Scientist: The target is a Bacillaceae RNA polymerase sigma-70 region 2 domain-containing protein: MIMKDIRNTDFQLILDQYKNMIHYHIHRMKIRDPHDEFLQEGIMALFLACNGYDETKGDFNAYVSRMIRFRLIDYLRKIIREQEKVDLLINETHTLAVIQEEEDLMEKQEFWDKIKQLLTDKQYKWVYWKIKHDLTIKEIAHIEDTTEDAVKNWGREAKRKLKEQPFIMECRGK

The starting design is a 65-residue minibinder: SDDERVILSLKYLIAESEYNQYAKYLEQPKEKGQTFKELINTIKKFMEKYSKEMESYAKQIKALD

Backbone model:
Amino acid sequence: MIMKDIRNTDFQLILDQYKNMIHYHIHRMKIRDPHDEFLQEGIMALFLACNGYDETKGDFNAYVSRMIRFRLIDYLRKIIREQEKVDLLINETHTLAVIQEEEDLMEKQEFWDKIKQLLTDKQYKWVYWKIKHDLTIKEIAHIEDTTEDAVKNWGREAKRKLKEQPFIMECRGK
Amino acid sequence: SDDERVILSLKYLIAESEYNQYAKYLEQPKEKGQTFKELINTIKKFMEKYSKEMESYAKQIKALD
């Protein structure tokens, strides 16, 4: 059904269109991918999504995004489970992906819930990318498909709002 | 300098959130599989990292006063 429509499209063209989405998911999970193993898994997820998509799956871009995300997480779990020796692939992002999978079922973290309640979605993204992940303004603009000036404004407004918050301004570090 | 305080406080609170997430994971009952021993040791190592970062950010926040 959908495979016939997608089969009329060269997969290389589809890959060119969605490759940035795969990189986005890898980057968001902070996975170190020096041998493109996760990129390869994301490409396979895209291929399978193209073969398995129909209108009951909802919007195609959303379906593809979910397929990529789940396959990357699943591969990360597989590496963790099969790893008997210390491995250079074990890192903070690797460990957090395992924990975040369990937390998705249990839901929330108090700090991030407060940030989400205080800030717009764009201002929250600035805290997430700039402060948590230490990305440059240029990198954030690329990931969020926006301008550097917009990202600078997100940060400016986020800081303005956070200056009004006692839990920020009275932070003593205990 | 209010901007610097906001950034340092965010860094501290994010490190604290990560530390607490790892601590919460360790407090949950676990299967006694051999394959999870290295994961537990890695988690403890990250908790030490975040504890040191929290201490450093706290000192920097105090220095702003």
């Amino acid at each position: 059904m959908i495979m016939k429509d997608i089969r009329n499209t060269d997969f290389q063209l589809i890959l060119d269109q969605y490759k940035n989405m795969i990189h986005y998911h890898i980057h968001r999970m902070k996975i170190r991918d020096p041998h493109d193993e996760f990129l390869q898994e994301g490409i396979m997820a895209l291929f399978l999504a193209c073969n398995g998509y129909d209108e009951t799956k909802g919007d195609f871009n959303a379906y593809v995004s979910r397929m990529i995300r789940f396959r990357l997480i699943d591969y990360l779990r597989k590496i963790i489970r099969e790893q008997e020796k210390v491995d250079l692939l074990i890192n903070e992002t690797h460990t957090l992906a395992v924990i975040q999978e369990e937390e998705d079922l249990m839901e929330k973290q108090e700090f991030w819930d407060k940030i989400k309640q205080l800030l717009t979605d764009k201002q929250y993204k600035w805290v997430y990318w700039k402060i948590k992940h230490d990305l440059t303004i240029k990198e954030i603009a690329h990931i969020e498909d926006t301008t550097e000036d917009a990202v600078k404004n997100w940060g400016r407004e986020a800081k303005r709002k956070l200056k009004e918050q006692p839990f920020i301004m009275e932070c003593r570090g205990k | 300098s209010d901007d610097e305080r906001v950034i340092l406080s965010l860094k501290y609170l994010i490190a604290e959130s990560e530390y607490n997430q790892y601590a919460k994971y360790l407090e949950q009952p676990k299967e006694k599989g051999q394959t999870f021993k290295e994961l537990i040791n890695t988690i403890k190592k990250f908790m030490e990292k975040y504890s040191k970062e929290m201490e450093s950010y706290a000192k920097q926040i105090k220095a702003l006063d």

How does it sit?

Colleague: The structures, and each verdict on whether binding rises, falls or holds, are computed rather than measured. The binder's first helix lays Val6, Leu10, Leu13 and Ile14 against a largely hydrophobic target surface that includes Phe111, Ile131, Leu162 and Ile168. Its second helix touches the target sparsely.

Scientist: What about Pro29→Leu + Lys37→Asn + Phe46→His + Lys49→Arg? None of the old residues has a steady target contact.

Colleague: That is predicted to bind more tightly and becomes the template for further mutations. His46 hydrogen-bonds to target Glu41 and lies against Met44, while binder Tyr22, Tyr25 and Thr42 gain contacts. The second helix may be better anchored, though no single mutation can be credited.

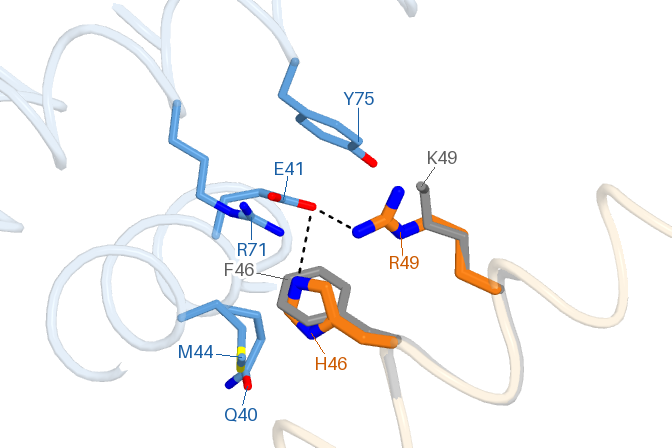
Phe46→His and Lys49→Arg near target Glu41, Met44 and Tyr75, with old side chains gray, new ones orange and target residues blue. These views use one predicted model apiece and draw its polar contacts as dashes; the discussion ignores those that don't recur across predictions.

Scientist: Take Asp2→Arg + Leu13→Met + Ile14→Glu + Phe36→Leu. Their target partners include Lys163, Cys171, Phe111 and Leu15, respectively.

Colleague: It is inferior by the score. Glu14 forms a salt bridge with target Lys132 but leaves Phe111, and binder Met13 and Leu36 also shed contacts. New polar bonds may not repay the lost hydrophobic packing.

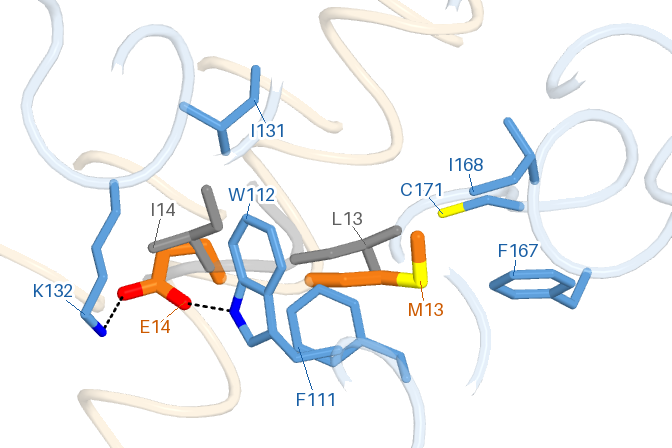
Ile14→Glu and Leu13→Met beside target Phe111, Trp112, Lys132 and Phe167.

Scientist: And Ile43→Pro, where the isoleucine rests on target Met44?

Colleague: Predicted binding is weaker. That contact disappears, as do some made by binder Tyr25 and Phe36. Proline probably distorts the second helix.

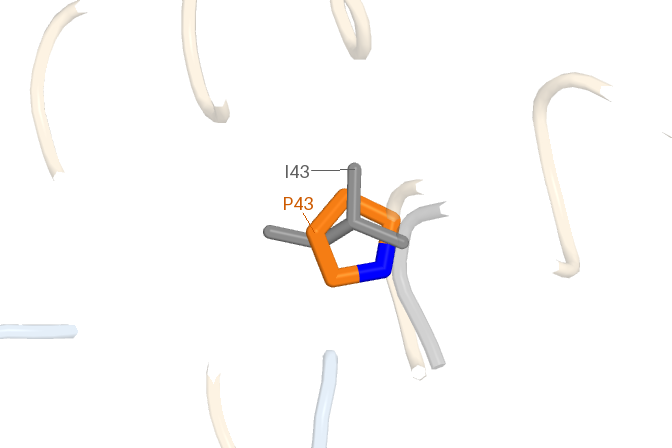
The site of Ile43→Pro on the binder.

Scientist: How does Tyr22→Asn + Phe36→Ser + Thr42→Val + His46→Phe fare? In order, the old residues reach target Arg71, Phe11, Gln40 and Glu41, among others.

Colleague: It is about level with the template, which stays. Hydrogen bonds to target Arg71 and Glu41 go, but Ser36 makes one to target Gln12, and Val42 and Phe46 pack around target Met44. The changes may cancel.

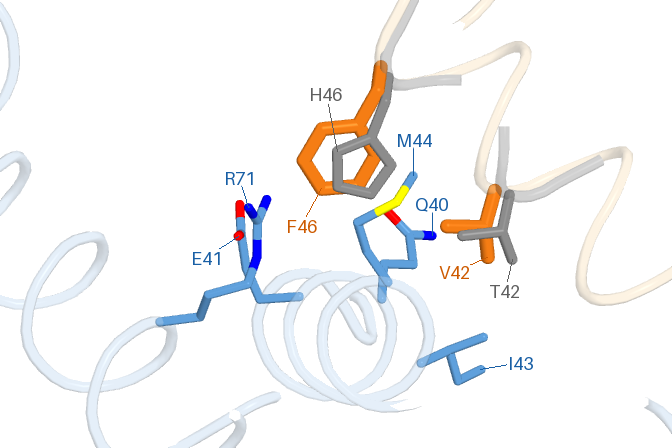
His46→Phe and Thr42→Val with target Gln40, Glu41, Ile43 and Met44.

Scientist: Binder Leu10 sits among target Phe111, Val127, Ile131, Leu162 and Ile168. What does Leu10→Phe do?

Colleague: The design is predicted to bind far more weakly. The ring reaches target Trp112 and Ile115 but loses Leu162, and neighboring contacts rearrange. It is probably too bulky for this pocket.

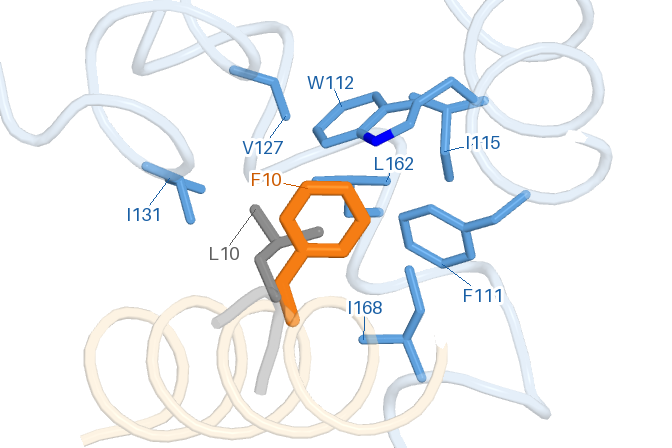
Leu10→Phe among target Phe111, Trp112, Ile115 and Leu162.

Scientist: Consider Asp3→Met + Tyr12→Met + Arg49→Glu + Lys62→Arg. Asp3 pairs with target Lys159 and Lys163, Tyr12 covers target Cys171 and Gly173, Arg49 has no steady partner, and Lys62 grazes target Arg172.

Colleague: By the score, that is inferior. Met12 keeps the tyrosine's partners, but Met3 cannot form the salt bridges, a plausible cause that this combination doesn't isolate.

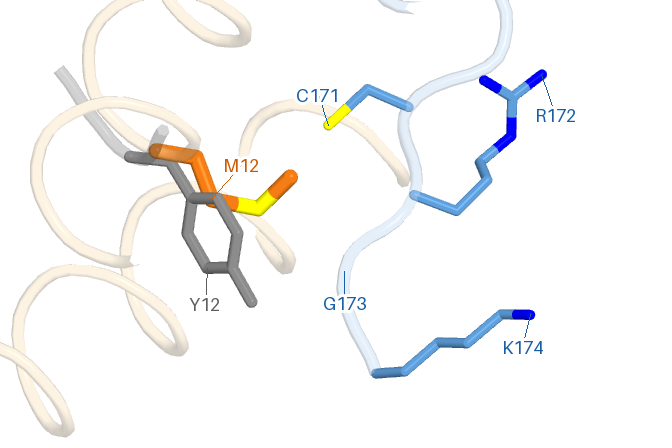
Tyr12→Met beside target Cys171 through Lys174.

Scientist: What of Tyr12→Glu alone, at that contact with target Cys171 and Gly173?

Colleague: It is expected to bind more weakly. Glutamate only brushes target Cys171, suggesting that this loop prefers a broader, less polar side chain.

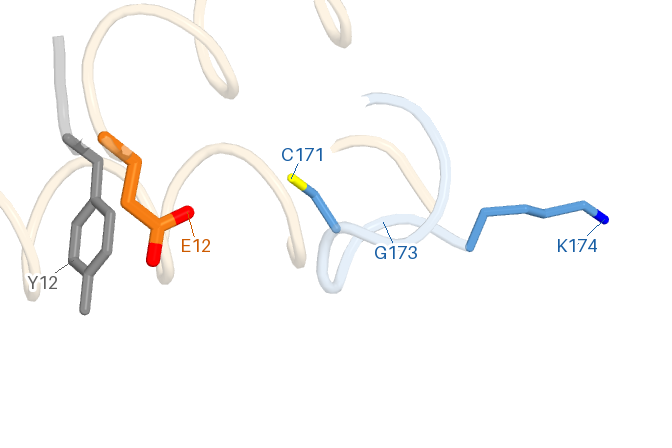
Tyr12→Glu with target Cys171, Gly173 and Lys174.

Scientist: And Asp2→Tyr + Asp3→Glu + Val6→Asp + Leu13→Ile? The first three surround target Lys163, Val6 also meets target Leu162 and Ile168, and Leu13 touches target Phe111 and Phe167.

Colleague: That is far inferior by the score, with no reliable placement of the binder. Burying a charge at position 6 could be responsible, but the other mutations may contribute.

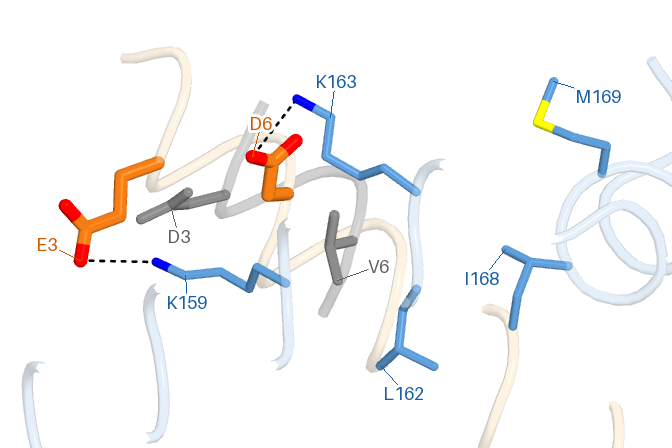
Val6→Asp and Asp3→Glu with target Lys159, Leu162, Lys163 and Ile168.

Scientist: Take Ser9→Asp + Ile14→Val + Arg49→Val + Ile61→Thr. Ser9 hydrogen-bonds to the backbone of target Ile168, Ile14 meets target Trp112, Arg49 lacks a steady contact, and Ile61 touches target Cys171.

Colleague: Weaker binding is predicted. Val14 keeps its partners, but the backbone hydrogen bond and position 61's contact vanish, along with Asp3's salt bridge to target Lys163. Any of these losses could matter.

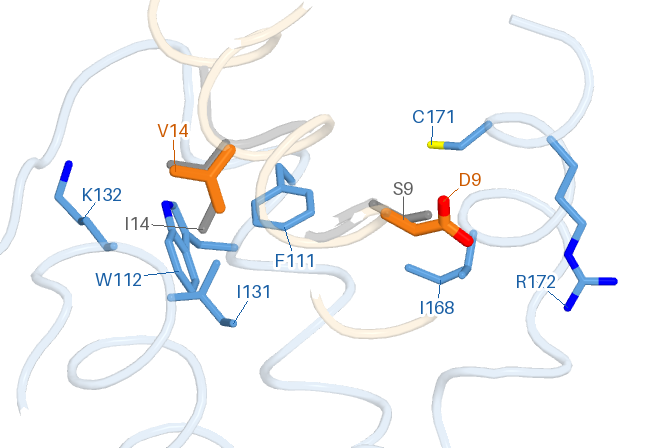
Ile14→Val and Ser9→Asp near target Trp112, Ile131, Ile168 and Cys171.

Scientist: What if Tyr12→Asp replaces the ring lying on target Cys171 and Gly173?

Colleague: Predicted binding is much weaker. The binder shifts, and its Asp12 and Glu16 pair with target Arg172. Those salt bridges apparently cannot replace the ring's packing.

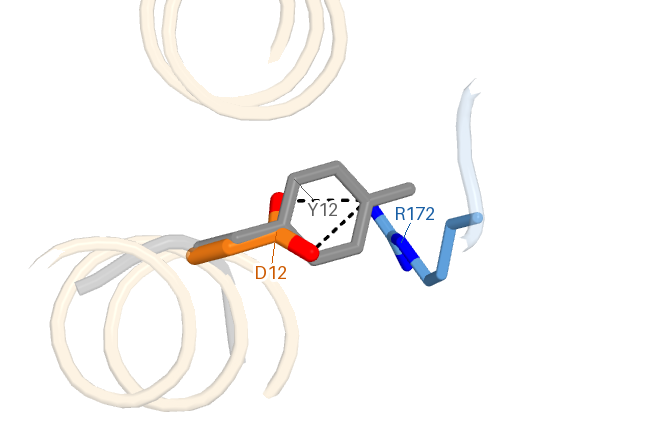
Tyr12→Asp beside target Arg172.

Scientist: Binder Ala58 touches target Gly173. How about Ala58→Leu?

Colleague: Predicted binding is essentially unchanged, so the template keeps alanine. Leucine adds target Arg172, while binder Phe36 and Glu38 lose contacts. There seems to be room here, but little to gain.

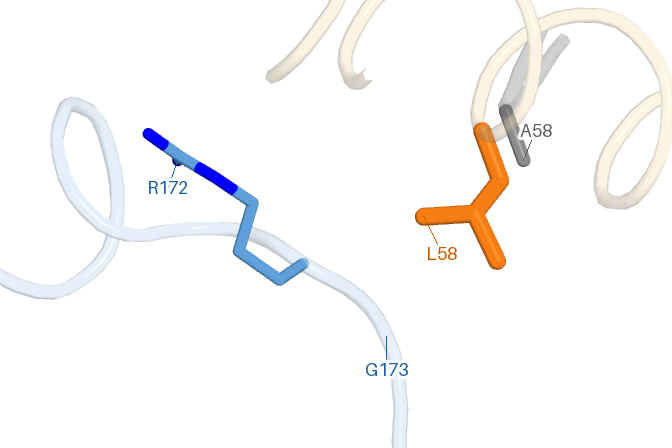
Ala58→Leu beside target Arg172 and Gly173.

Scientist: And Val6→Leu + Gln34→Asp + Lys45→Arg + Lys62→Glu? Val6 nestles by target Leu162 and Ile168; the others skim target Asp10, Gln40 and Arg172, respectively.

Colleague: It is comparable by the score and isn't carried forward. Leu6 trades target Ile168 for Met169, Arg45 settles against target Gln40, and Asp34 and Glu62 make no steady contact. Position 6 appears to tolerate another aliphatic residue.

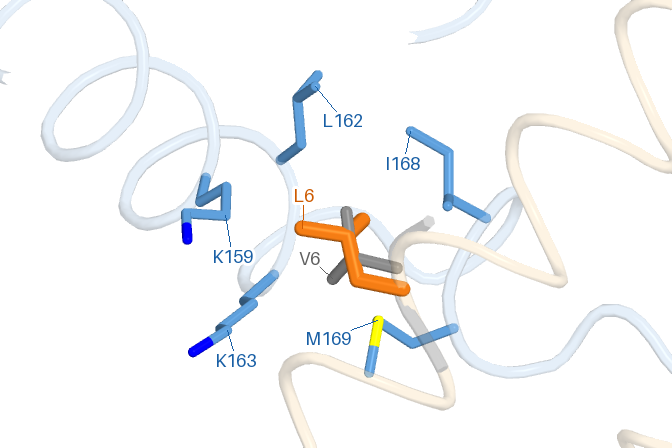
Val6→Leu among target Leu162, Ile168 and Met169.

Scientist: What does Leu10→His do in the pocket lined by target Phe111, Val127 and Leu162?

Colleague: It is far inferior by the score, and the binder finds no dependable position. A polar ring probably suits those hydrophobic walls poorly.

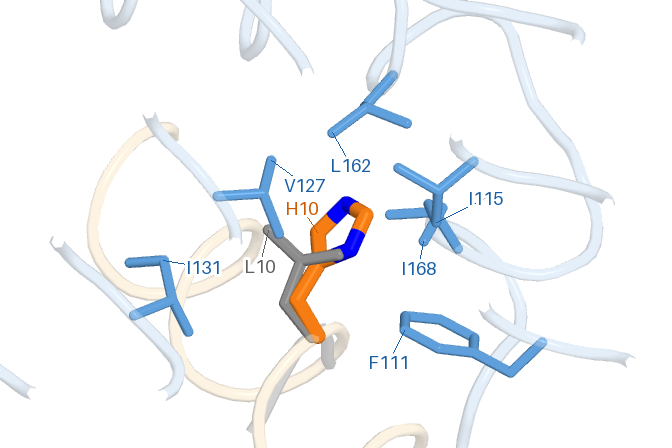
Leu10→His with target Phe111, Val127, Ile131 and Leu162.

Scientist: Binder Tyr22 leans on target Met44 and hydrogen-bonds to target Arg71. What about Tyr22→Arg?

Colleague: This design is predicted to bind more tightly and becomes the template. Arg22 stays against target Met44 but sits near the like charge of Arg71. Binder Glu38 gains a hydrogen bond to target Gln12, while binder Phe36 loses its packing. These contacts don't clearly explain the gain.

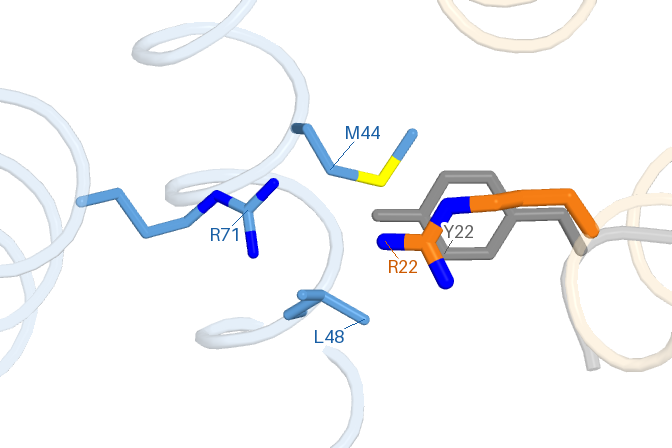
Tyr22→Arg near target Met44, Leu48 and Arg71.

Scientist: How does Tyr12→Lys fare, where the tyrosine covers target Cys171 and Gly173?

Colleague: Much weaker binding is predicted, with no trustworthy arrangement of the complex. Lysine probably sacrifices the ring's packing and may be repelled by target Arg172 and Lys174.

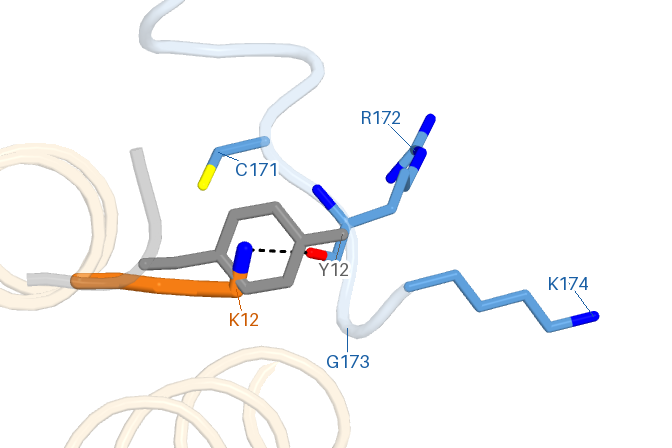
Tyr12→Lys with target Cys171 through Lys174.

Scientist: And Leu10→His on this template, with the leucine still between target Phe111 and Leu162?

Colleague: Again it is far inferior by the score. The binder docks differently, with His10 against target Lys85 and Leu89, which suggests that the original pocket disfavors histidine.

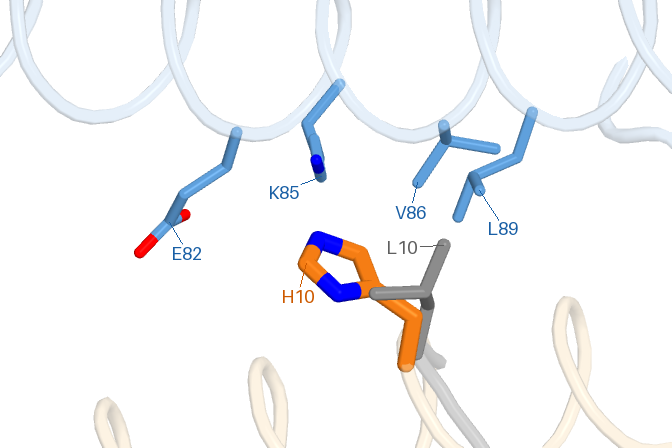
Leu10→His with target Glu82, Lys85, Val86 and Leu89.

Scientist: Binder Leu39 lies against target Phe11 and Phe47. What follows from Leu39→Arg?

Colleague: The design is predicted to bind more weakly. Arg39 pairs with target Glu101 as the binder shifts, and binder Tyr25 leaves target Phe47 and Leu48. The aromatic patch likely prefers a hydrophobic partner.

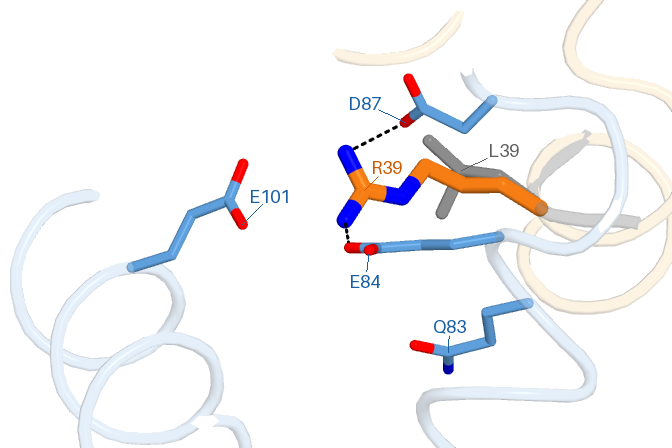
Leu39→Arg with target Gln83, Glu84, Asp87 and Glu101.

Scientist: What about Arg22→Lys, where the arginine rests on target Met44 near Arg71?

Colleague: By the score, it is far inferior. Lys22 has no steady partner, the binder moves, and its Tyr25 and Glu38 lose contacts. Positive charge alone seems insufficient; arginine's flat end may pack better, although asparagine was tolerated here alongside other mutations.

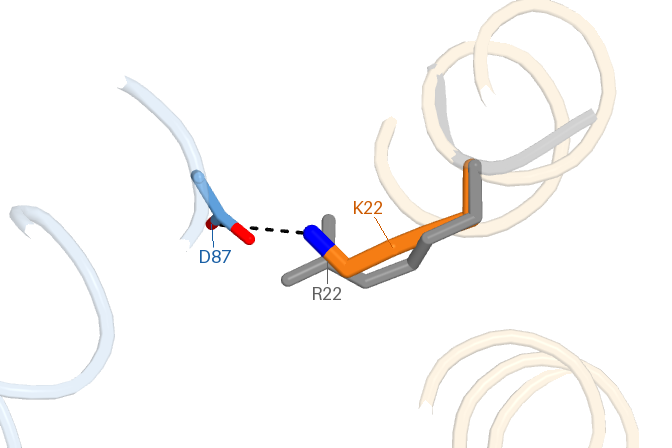
Arg22→Lys with target Asp87.

Scientist: Which design comes out best overall?

Colleague: The one carrying Tyr22→Arg + Pro29→Leu + Lys37→Asn + Phe46→His + Lys49→Arg. Its interface is confidently modelled, and it is predicted to bind far more tightly than the start.

Its sequence is: SDDERVILSLKYLIAESEYNQRAKYLEQLKEKGQTFNELINTIKKHMERYSKEMESYAKQIKALD

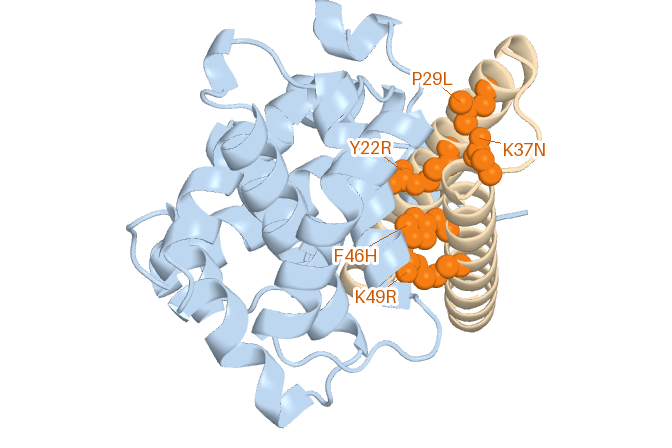
The final complex, with the target pale blue, the binder pale orange and side chains that differ from the start as orange spheres.

Scientist: So what does this target want from a binder?

Colleague: On the first helix, the predictions favor leucine at 10 for the hydrophobic pocket, tyrosine at 12 against the target's terminal loop, and arginine at 22. Combined mutations suggest, less firmly, keeping aliphatic residues at 6, 13 and 14, an acid at 3 facing the target's lysines, and serine at 9 for its backbone hydrogen bond.

On the second helix, they favor hydrophobic Leu39 against target Phe11 and Phe47. Binder Thr42 and His46 cover target Met44, and in the final model Arg49 pairs with target Glu41, though their separate contributions are unresolved.

They disfavor a bulky or polar ring at 10, either charge at 12, lysine at 22, arginine at 39 and proline at 43. Designs that trade hydrophobic packing for a new salt bridge are repeatedly predicted to bind more weakly.